The target was 5-hydroxyisourate hydrolase isoform X1 from Pristiophorus japonicus.

Target sequence: MSTLRLLHIQDHLITNKSNCPDRSMAQSPLTTHILNTAQGVPATHVAVSVSRLEDKDWVEIARGVTNSDGRCPDLLTSQTFIPGTYKMKFATAEYWESLKMPSFYPYIEIVFYILDTSQKYHIALLLSPFSYSTYRGS

Starting binder sequence: SSEISRLIQQHAQTGQDELDPQGEYFMNRYIEYLLQGKYAYSEKDRQIFIKKQEQLLKEMDKAIKNYKNKEMKYAMSIILKIFNLLLEEVKNQ

A model of the two together, with the target as the first chain:
Amino acid sequence: MSTLRLLHIQDHLITNKSNCPDRSMAQSPLTTHILNTAQGVPATHVAVSVSRLEDKDWVEIARGVTNSDGRCPDLLTSQTFIPGTYKMKFATAEYWESLKMPSFYPYIEIVFYILDTSQKYHIALLLSPFSYSTYRGS
Amino acid sequence: SSEISRLIQQHAQTGQDELDPQGEYFMNRYIEYLLQGKYAYSEKDRQIFIKKQEQLLKEMDKAIKNYKNKEMKYAMSIILKIFNLLLEEVKNQ
Repeated sequence: MSTLRLLHIQDHLITNKSNCPDRSMAQSPLTTHILNTAQGVPATHVAVSVSRLEDKDWVEIARGVTNSDGRCPDLLTSQTFIPGTYKMKFATAEYWESLKMPSFYPYIEIVFYILDTSQKYHIALLLSPFSYSTYRGS
Repeated sequence: SSEISRLIQQHAQTGQDELDPQGEYFMNRYIEYLLQGKYAYSEKDRQIFIKKQEQLLKEMDKAIKNYKNKEMKYAMSIILKIFNLLLEEVKNQ
């Protein structure tokens, strides 16, 4: 397992130097990034949805699929970004199934507060088949 | 680089592809920081994760010195060399 992980990292980082990630300022006020930490690569083609809590019900306000960098550009616009309680849902079981890898979570939901809509929010997901972690980018 | 490829081949030849729990800890944490740095939201975050990688490699070096299993110690020493070279590649991106 360790040899394969090292080969994946080398291939992704070193042999693909000409494909440097785009670090330009994101226009969306809410962004995400999914990193497949088991294989050392971005998680591509993961379905993502965003919902906002309205009158005790989750209302889906956006959806997307991660690109080759593990990002969903243009997921939300400023017009739909108001203060509230938000949820991001990640269709992670389908992702692992496409890689023929068993996994533990049928999906992942991350719930968070947005109080100041003048800020930008970046939700990172570190994803493995049997564990995950999340953090807000600064 | 050809040196990273050579070291990965050298690691494969150790037969220690399944690491012990401490080795898995270092492998997992390093990969997490490496990816977080490469795909950092901002240059500030990139520098934070580069520094976390540096600190992790110092911890790993100390831990390797205390390994009792000589075959695992050797395998982990090769991984440490690979991690140092990968960190330098990330710093230059």

All structures and outcomes here are unverified predictions from a structural model, not measurements.

The first mutant made two edits to the starting binder, Asp45Arg and Glu89Lys. Asp45, in helix 3, had hydrogen-bonded to target Ser138, and Glu89, in helix 4, had rested on target Ile14. The mutant's predicted affinity decreased sharply, and it could not be placed reliably on the target. Either charge reversal could have been responsible, though Asp45 had hydrogen bonds to lose. The starting design remained the parent.

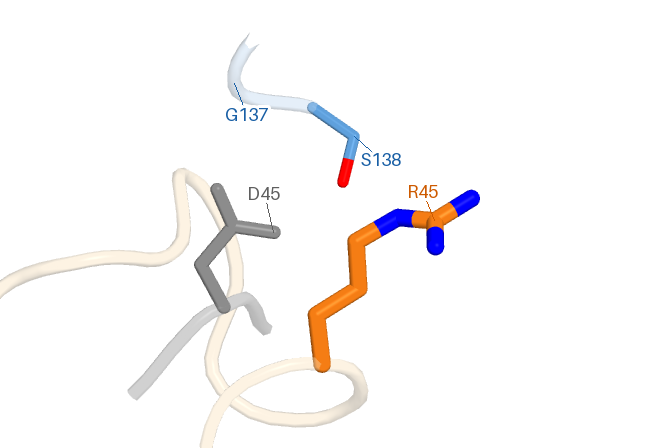
Asp45Arg laid onto the parent's pose near target Gly137 and Ser138, with the old side chain gray, the new one orange and target residues blue. Here and below, any dashes link polar atoms that lie close in one sampled model; some don't hold up in repeat predictions, and the text doesn't count them.

Glu32Ile and Ile82Ala came next. Glu32, in helix 2, had lain against target Thr37 and Leu126, and Ile82, in helix 4, against target Leu6. This binder was expected to bind less avidly than the parent and was dropped. Its docking was uncertain, but losing either a polar group at 32 or hydrophobic bulk at 82 could have hurt.

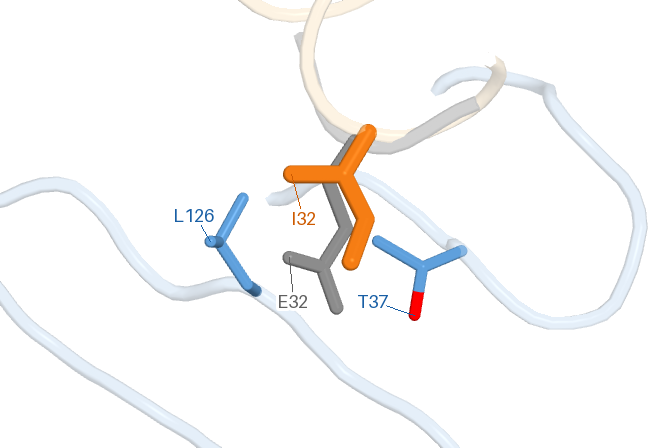
Glu32Ile with target Thr37 and Leu126.

Asp17Gln was paired with Tyr39Trp. Loop residue Asp17 had hydrogen-bonded to target Met1, Ser2 and Thr3, while Tyr39, in helix 2, had sat among target His12, Pro21, His33, Leu35 and Pro42. With these edits introduced, predicted affinity fell, and the parent was kept. No dependable binding geometry emerged. The neutral amide may have weakened the hydrogen bonding, or the larger ring may have fitted poorly.

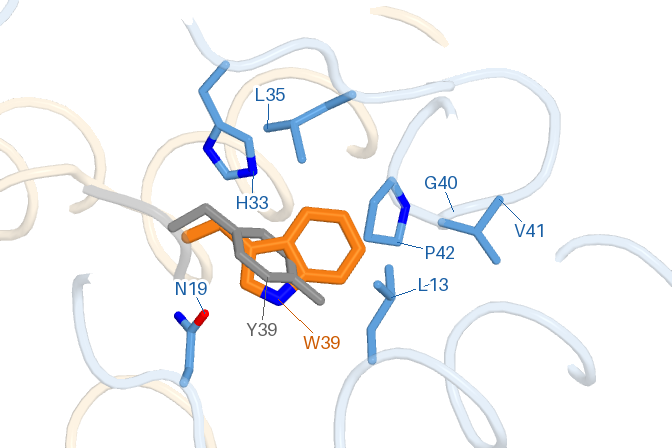
Tyr39Trp with target Leu13, Asn19, His33, Leu35 and Pro42 among the residues drawn.

Gln36Ala shortened a helix 2 residue that had touched target Leu126 and hydrogen-bonded to target Tyr135. The model showed a gain in affinity, and this mutant became the parent. Ala36 only grazed target Leu35, Leu126 and Tyr135, so added contact did not explain the gain. A small, helix-favoring residue may have suited this largely hydrophobic patch better than a long polar one.

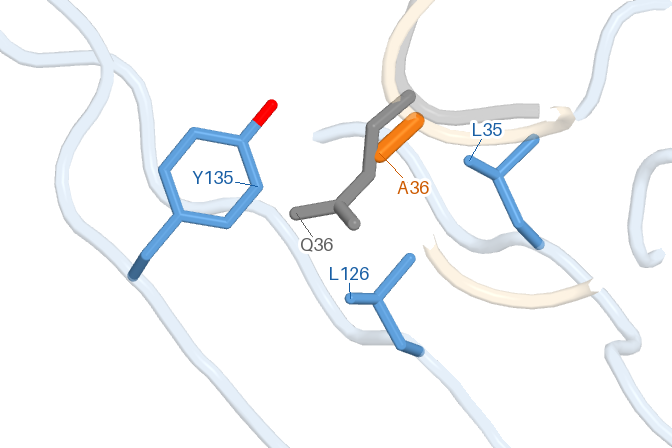
Gln36Ala with target Leu35, Leu126 and Tyr135.

Asn28Asp and Leu35Trp both altered helix 2. Asn28 had hydrogen-bonded to target Arg5, and the binder's Leu35 had touched target Thr37 and Gly40. The model indicated improved binding, and both edits were carried forward. Asp28 formed a salt bridge with Arg5, while Trp35 kept the leucine's partners and also reached target Ile9, His12 and Leu13. Charge pairing and broader ring packing were both plausible contributors, even though the binder's Tyr39 lost its hold on His12.

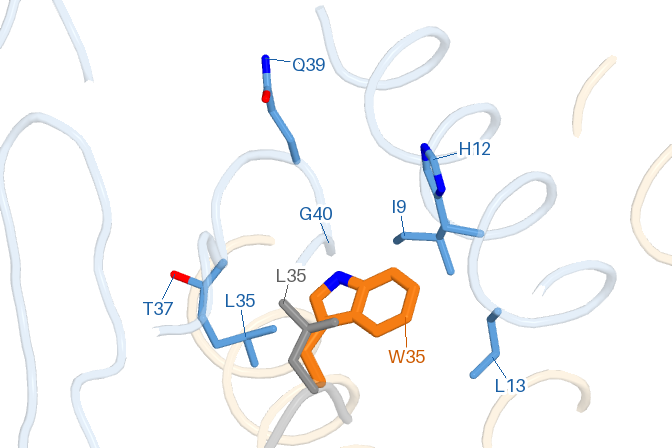
Leu35Trp with target Ile9, His12, Leu13, Leu35, Thr37, Gln39 and Gly40.

The next mutant combined Ile4Leu and Ile31Thr. Ile4, in helix 1, had touched target Gln10, and Ile31, in helix 2, target Arg5 and Ile9. The pair improved predicted affinity and was adopted into the parent. Leu4 stayed on Gln10, Thr31 only brushed the target, and binder Tyr39 and Glu89 picked up target Pro21 and Leu13, respectively. A smaller residue at 31 may have let the helices settle closer, but the contacts gave no clear explanation.

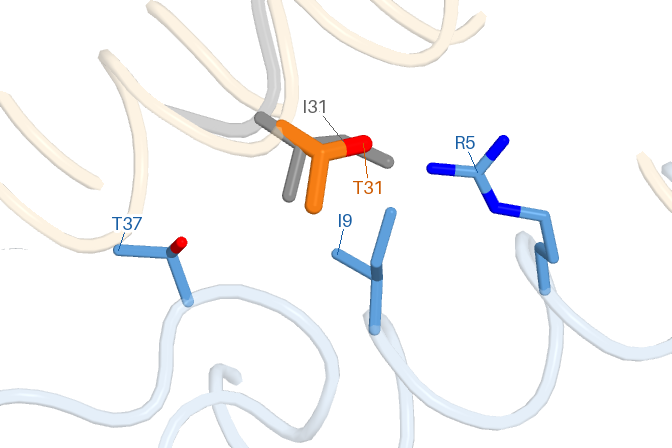
Ile31Thr with target Arg5, Ile9 and Thr37.

Glu18Asp was tried with Met27Thr. Loop residue Glu18 had just grazed target Met1, while Met27, in helix 2, had lain across target Arg5 and Leu6. The mutant's computed affinity decreased, and it was set aside. Asp18 made no lasting contact, and Thr27 scarcely reached Arg5. Lost methionine packing seemed the likelier cause, though the edits were confounded.

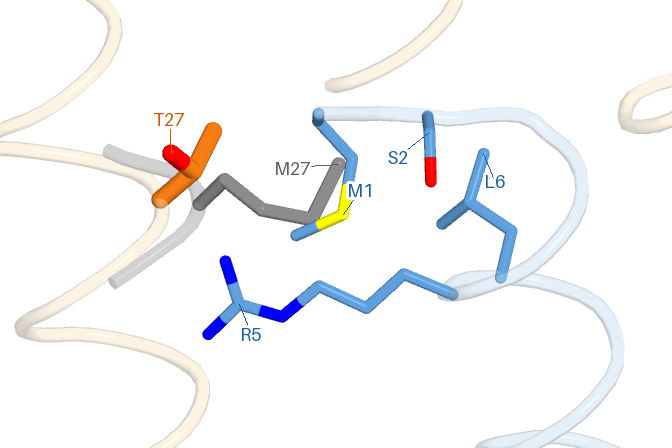
Met27Thr with target Met1, Ser2, Arg5 and Leu6.

Glu32Met and Leu34Phe followed, both in helix 2. In this parent, Glu32 had hydrogen-bonded to target Ser133, and Leu34 had touched target Leu13. The binder was expected to bind far less avidly and was not kept. Met32 lost the hydrogen bond. Phe34 added target Ile9, but binder Trp35 lost Leu13 and binder Tyr39 lost target Pro21 and Pro42. The new ring may have displaced its neighbors, or the missing polar bond may have loosened the helix.

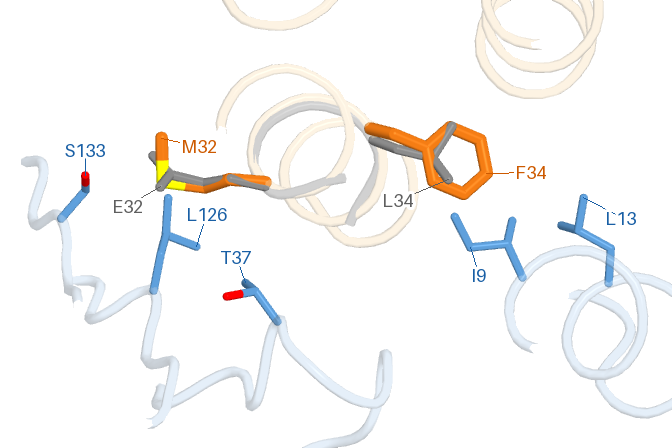
Leu34Phe and Glu32Met with target Ile9, Leu13, Thr37, Leu126 and Ser133.

Met27Thr was then tested alone, again replacing the side chain that had covered target Arg5 and Leu6. With it introduced, predicted affinity fell, and the parent stood. Thr27 touched target Met1 instead, while binder Asp17 lost hydrogen bonds to target Ser2 and binder His11 left target Thr3. Methionine's long, nonpolar side chain probably helped seat the beginning of the target's helix in a way that short, polar threonine could not.

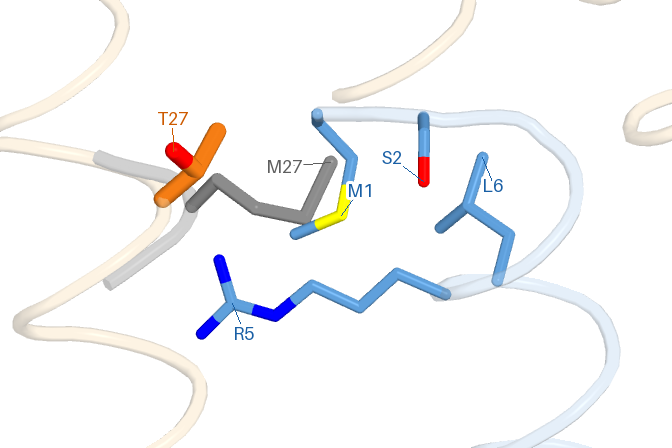
Met27Thr with target Met1, Ser2, Arg5 and Leu6.

Glu32Ser and Gly37Ala changed two helix 2 residues. Glu32 had bonded to target Ser133, and Gly37 had only skimmed target Arg23. The model showed a large loss in affinity, and neither edit was retained. Ser32 hydrogen-bonded to target Thr37 instead, Ala37 had no stable partner, and binder Tyr41 and Lys44 lost contacts with target Tyr135 and Ser138, respectively. Serine may have been too short to reach Ser133, or the added methyl at 37 may have shifted the following loop.

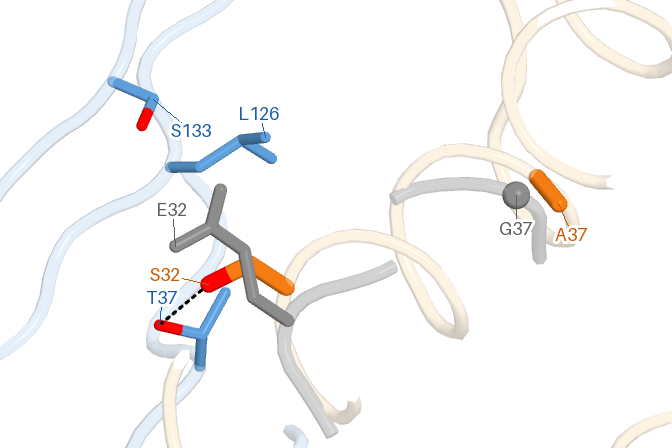
Glu32Ser and Gly37Ala with target Thr37, Leu126 and Ser133.

Leu86Met and Gln93Met lay toward the binder's C-terminus. Leu86 had touched target Ile9, and Gln93 had hydrogen-bonded to the backbone of target Leu13 and leaned on target Lys17. The model indicated essentially unaltered binding, so the parent stayed. Both methionines reached Leu13, but Gln93's bond disappeared, as did binder Val90's contact with Leu13. The gains and losses apparently canceled.

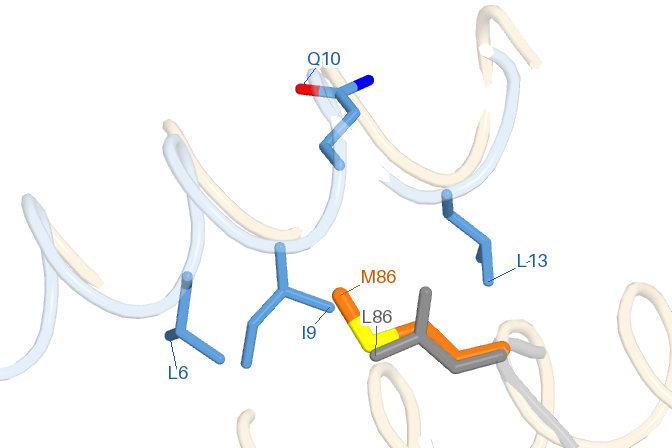
Leu86Met with target Leu6, Ile9, Gln10 and Leu13.

Ala36Ile was combined with Phe49Met. Ala36 had sat against target Leu126, and Phe49, in helix 3, against target Leu126 and Tyr135. The pair greatly weakened predicted affinity and was discarded. The model could not settle on a bound arrangement. Crowding by isoleucine would fit the earlier benefit of shrinking position 36, but losing the aromatic ring at 49 could also have been costly.

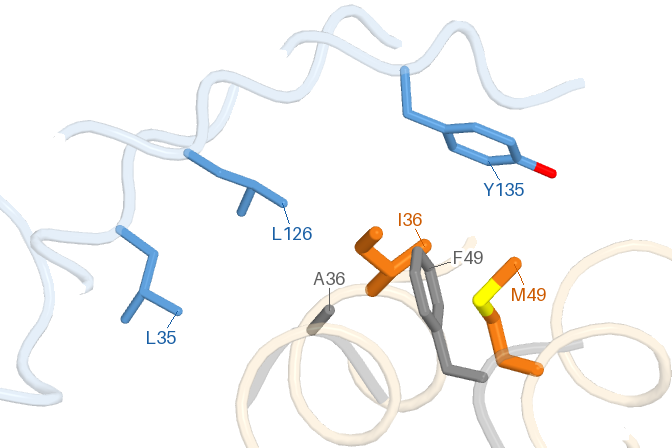
Ala36Ile and Phe49Met with target Leu35, Leu126 and Tyr135.

Ala12Arg and Asp17Glu both faced the target's N-terminus. Ala12, in helix 1, had touched target Thr3, and Asp17 had hydrogen-bonded to target Ser2 and Thr3. The mutant's predicted affinity was roughly maintained, and the parent was unchanged. Arg12 still touched Thr3, and Glu17 preserved the hydrogen bonds. A carboxylate of either length seemed able to cap the start of the target's helix, where backbone amides favor negative charge.

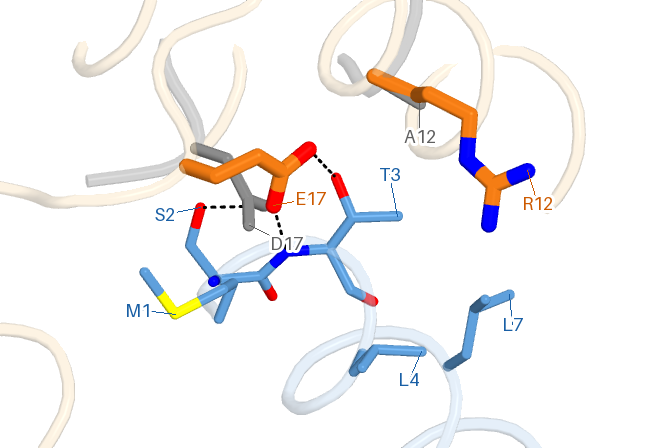
Asp17Glu and Ala12Arg with target Met1, Ser2, Thr3, Leu4 and Leu7.

Glu18Asp was tested by itself, shortening the loop residue that had grazed target Met1. This binder was expected to bind about as avidly as the parent and did not replace it. Asp18 touched Met1 just as lightly, which supported Met27Thr as the cause of the earlier paired loss.

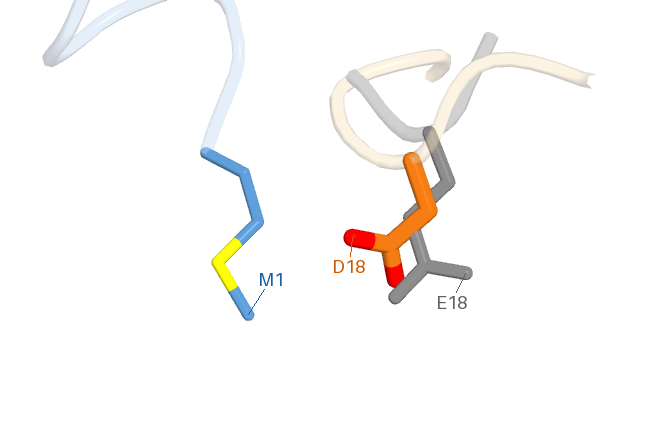
Glu18Asp with target Met1.

Asp17Lys and Asp45Glu addressed opposite ends of the target chain. Asp17 had bonded to target Ser2 and Thr3, while Asp45 had touched target Tyr135 and bonded to target Ser138. With both introduced, predicted affinity fell steeply, and the mutant was dropped. Its placement was unreliable. Lysine could not accept hydrogen bonds as the acids at 17 had, and glutamate at 45 may have overshot Ser138.

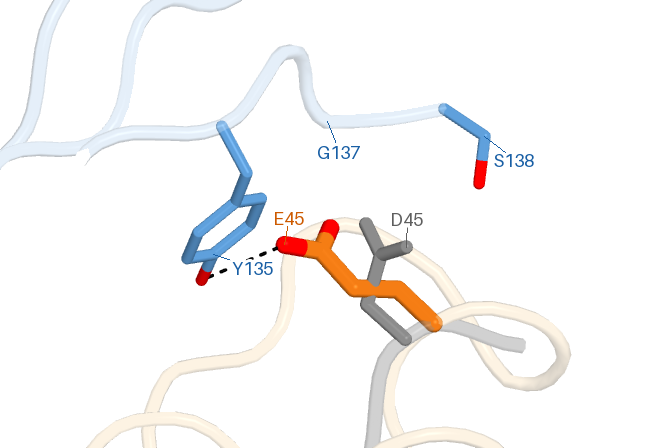
Asp45Glu with target Tyr135, Gly137 and Ser138.

Glu89Ala trimmed a helix 4 residue that had rested on target Leu13 and Ile14. The model showed near parity in affinity, and the parent was retained. Ala89 made no persistent contact, so the glutamate's packing probably contributed little. That hinted at Asp45Arg as the first mutant's problem, although lysine at 89 could have behaved differently from alanine.

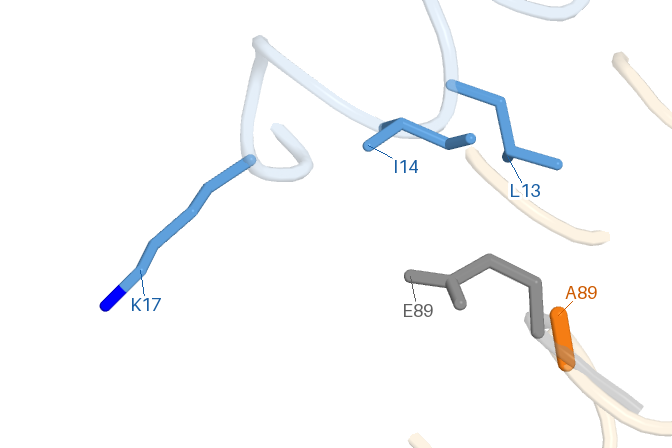
Glu89Ala with target Leu13, Ile14 and Lys17.

Asp45Glu was also paired with Ile79Leu. Asp45 had held target Ser138, whereas Ile79, in helix 4, had only brushed target Leu6. The model indicated severely impaired binding, and neither edit was kept. No trustworthy complex was obtained. Since every mutant altering Asp45 had fared this way, its short acidic side chain was probably important, though it was never changed alone.

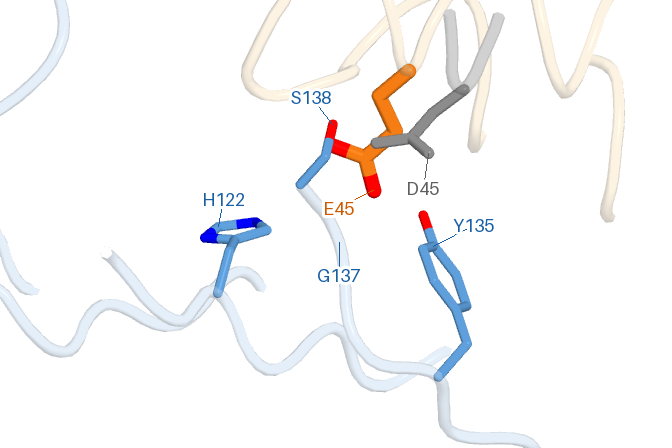
Asp45Glu with target His122, Tyr135, Gly137 and Ser138.

Ile8Tyr enlarged a helix 1 residue that had nestled against target Leu6, Leu7 and Gln10. The edit weakened predicted affinity and was not adopted. Tyr8 kept those partners and added a hydrogen bond to the Leu6 backbone, but binder Ser5 lost its bond to Gln10. The ring may have nudged the helices out of their preferred alignment.

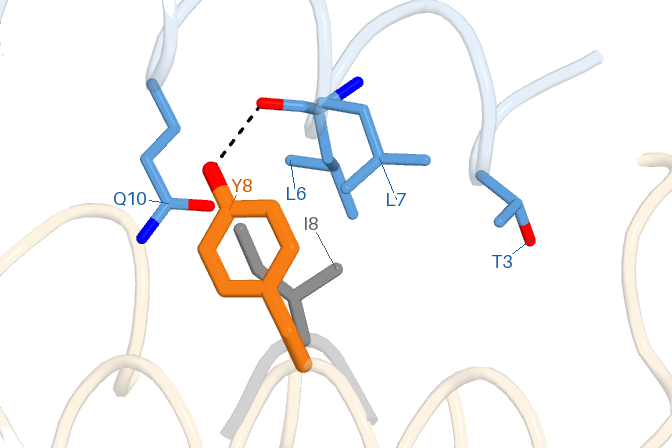
Ile8Tyr with target Thr3, Leu6, Leu7 and Gln10.

The best design carried Ile4Leu, Asn28Asp, Ile31Thr, Leu35Trp and Gln36Ala. It was predicted to bind far better than the starting design, with a confidently modelled interface.

Final binder sequence: SSELSRLIQQHAQTGQDELDPQGEYFMDRYTEYLWAGKYAYSEKDRQIFIKKQEQLLKEMDKAIKNYKNKEMKYAMSIILKIFNLLLEEVKNQ

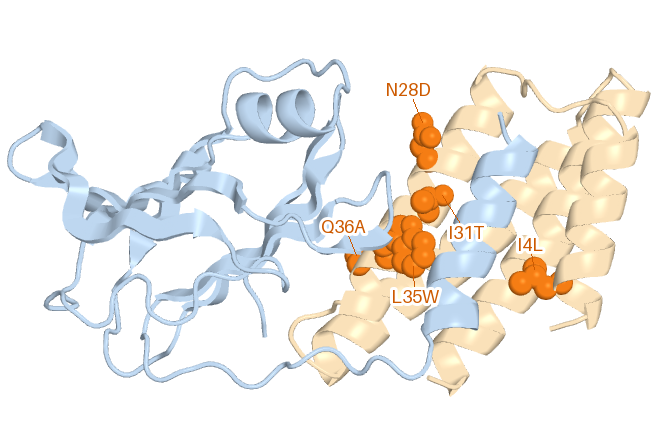
The final complex, with the target pale blue, the binder pale orange and side chains that differ from the start as orange spheres.

Overall, the predictions favored a binder that covered the target's N-terminal helix and also held its C-terminal strand and tail. Along the helix, they favored an acid at binder position 17 for target Ser2 and Thr3, acids at 24 and 28 beside target Arg5, isoleucine at 8 and methionine at 27 against target Leu6, and tryptophan at 35 across target Ile9, His12 and Leu13. Small residues suited binder positions 36 and, less certainly, 31. On the strands and tail, the favored design kept Tyr39 near target His33 and Pro42, Glu32 on target Ser133, Phe49 on target Tyr135 and Asp45 on target Ser138, although these binder residues were only ever changed in pairs.

The predictions disfavored tyrosine at binder position 8 and threonine at 27. They also went against paired edits that replaced Glu32 or Asp45, removed the acid at 17, or enlarged 34, 36 or 39. Binder positions 12, 18, 86, 89 and 93 tolerated some substitutions without a predicted gain.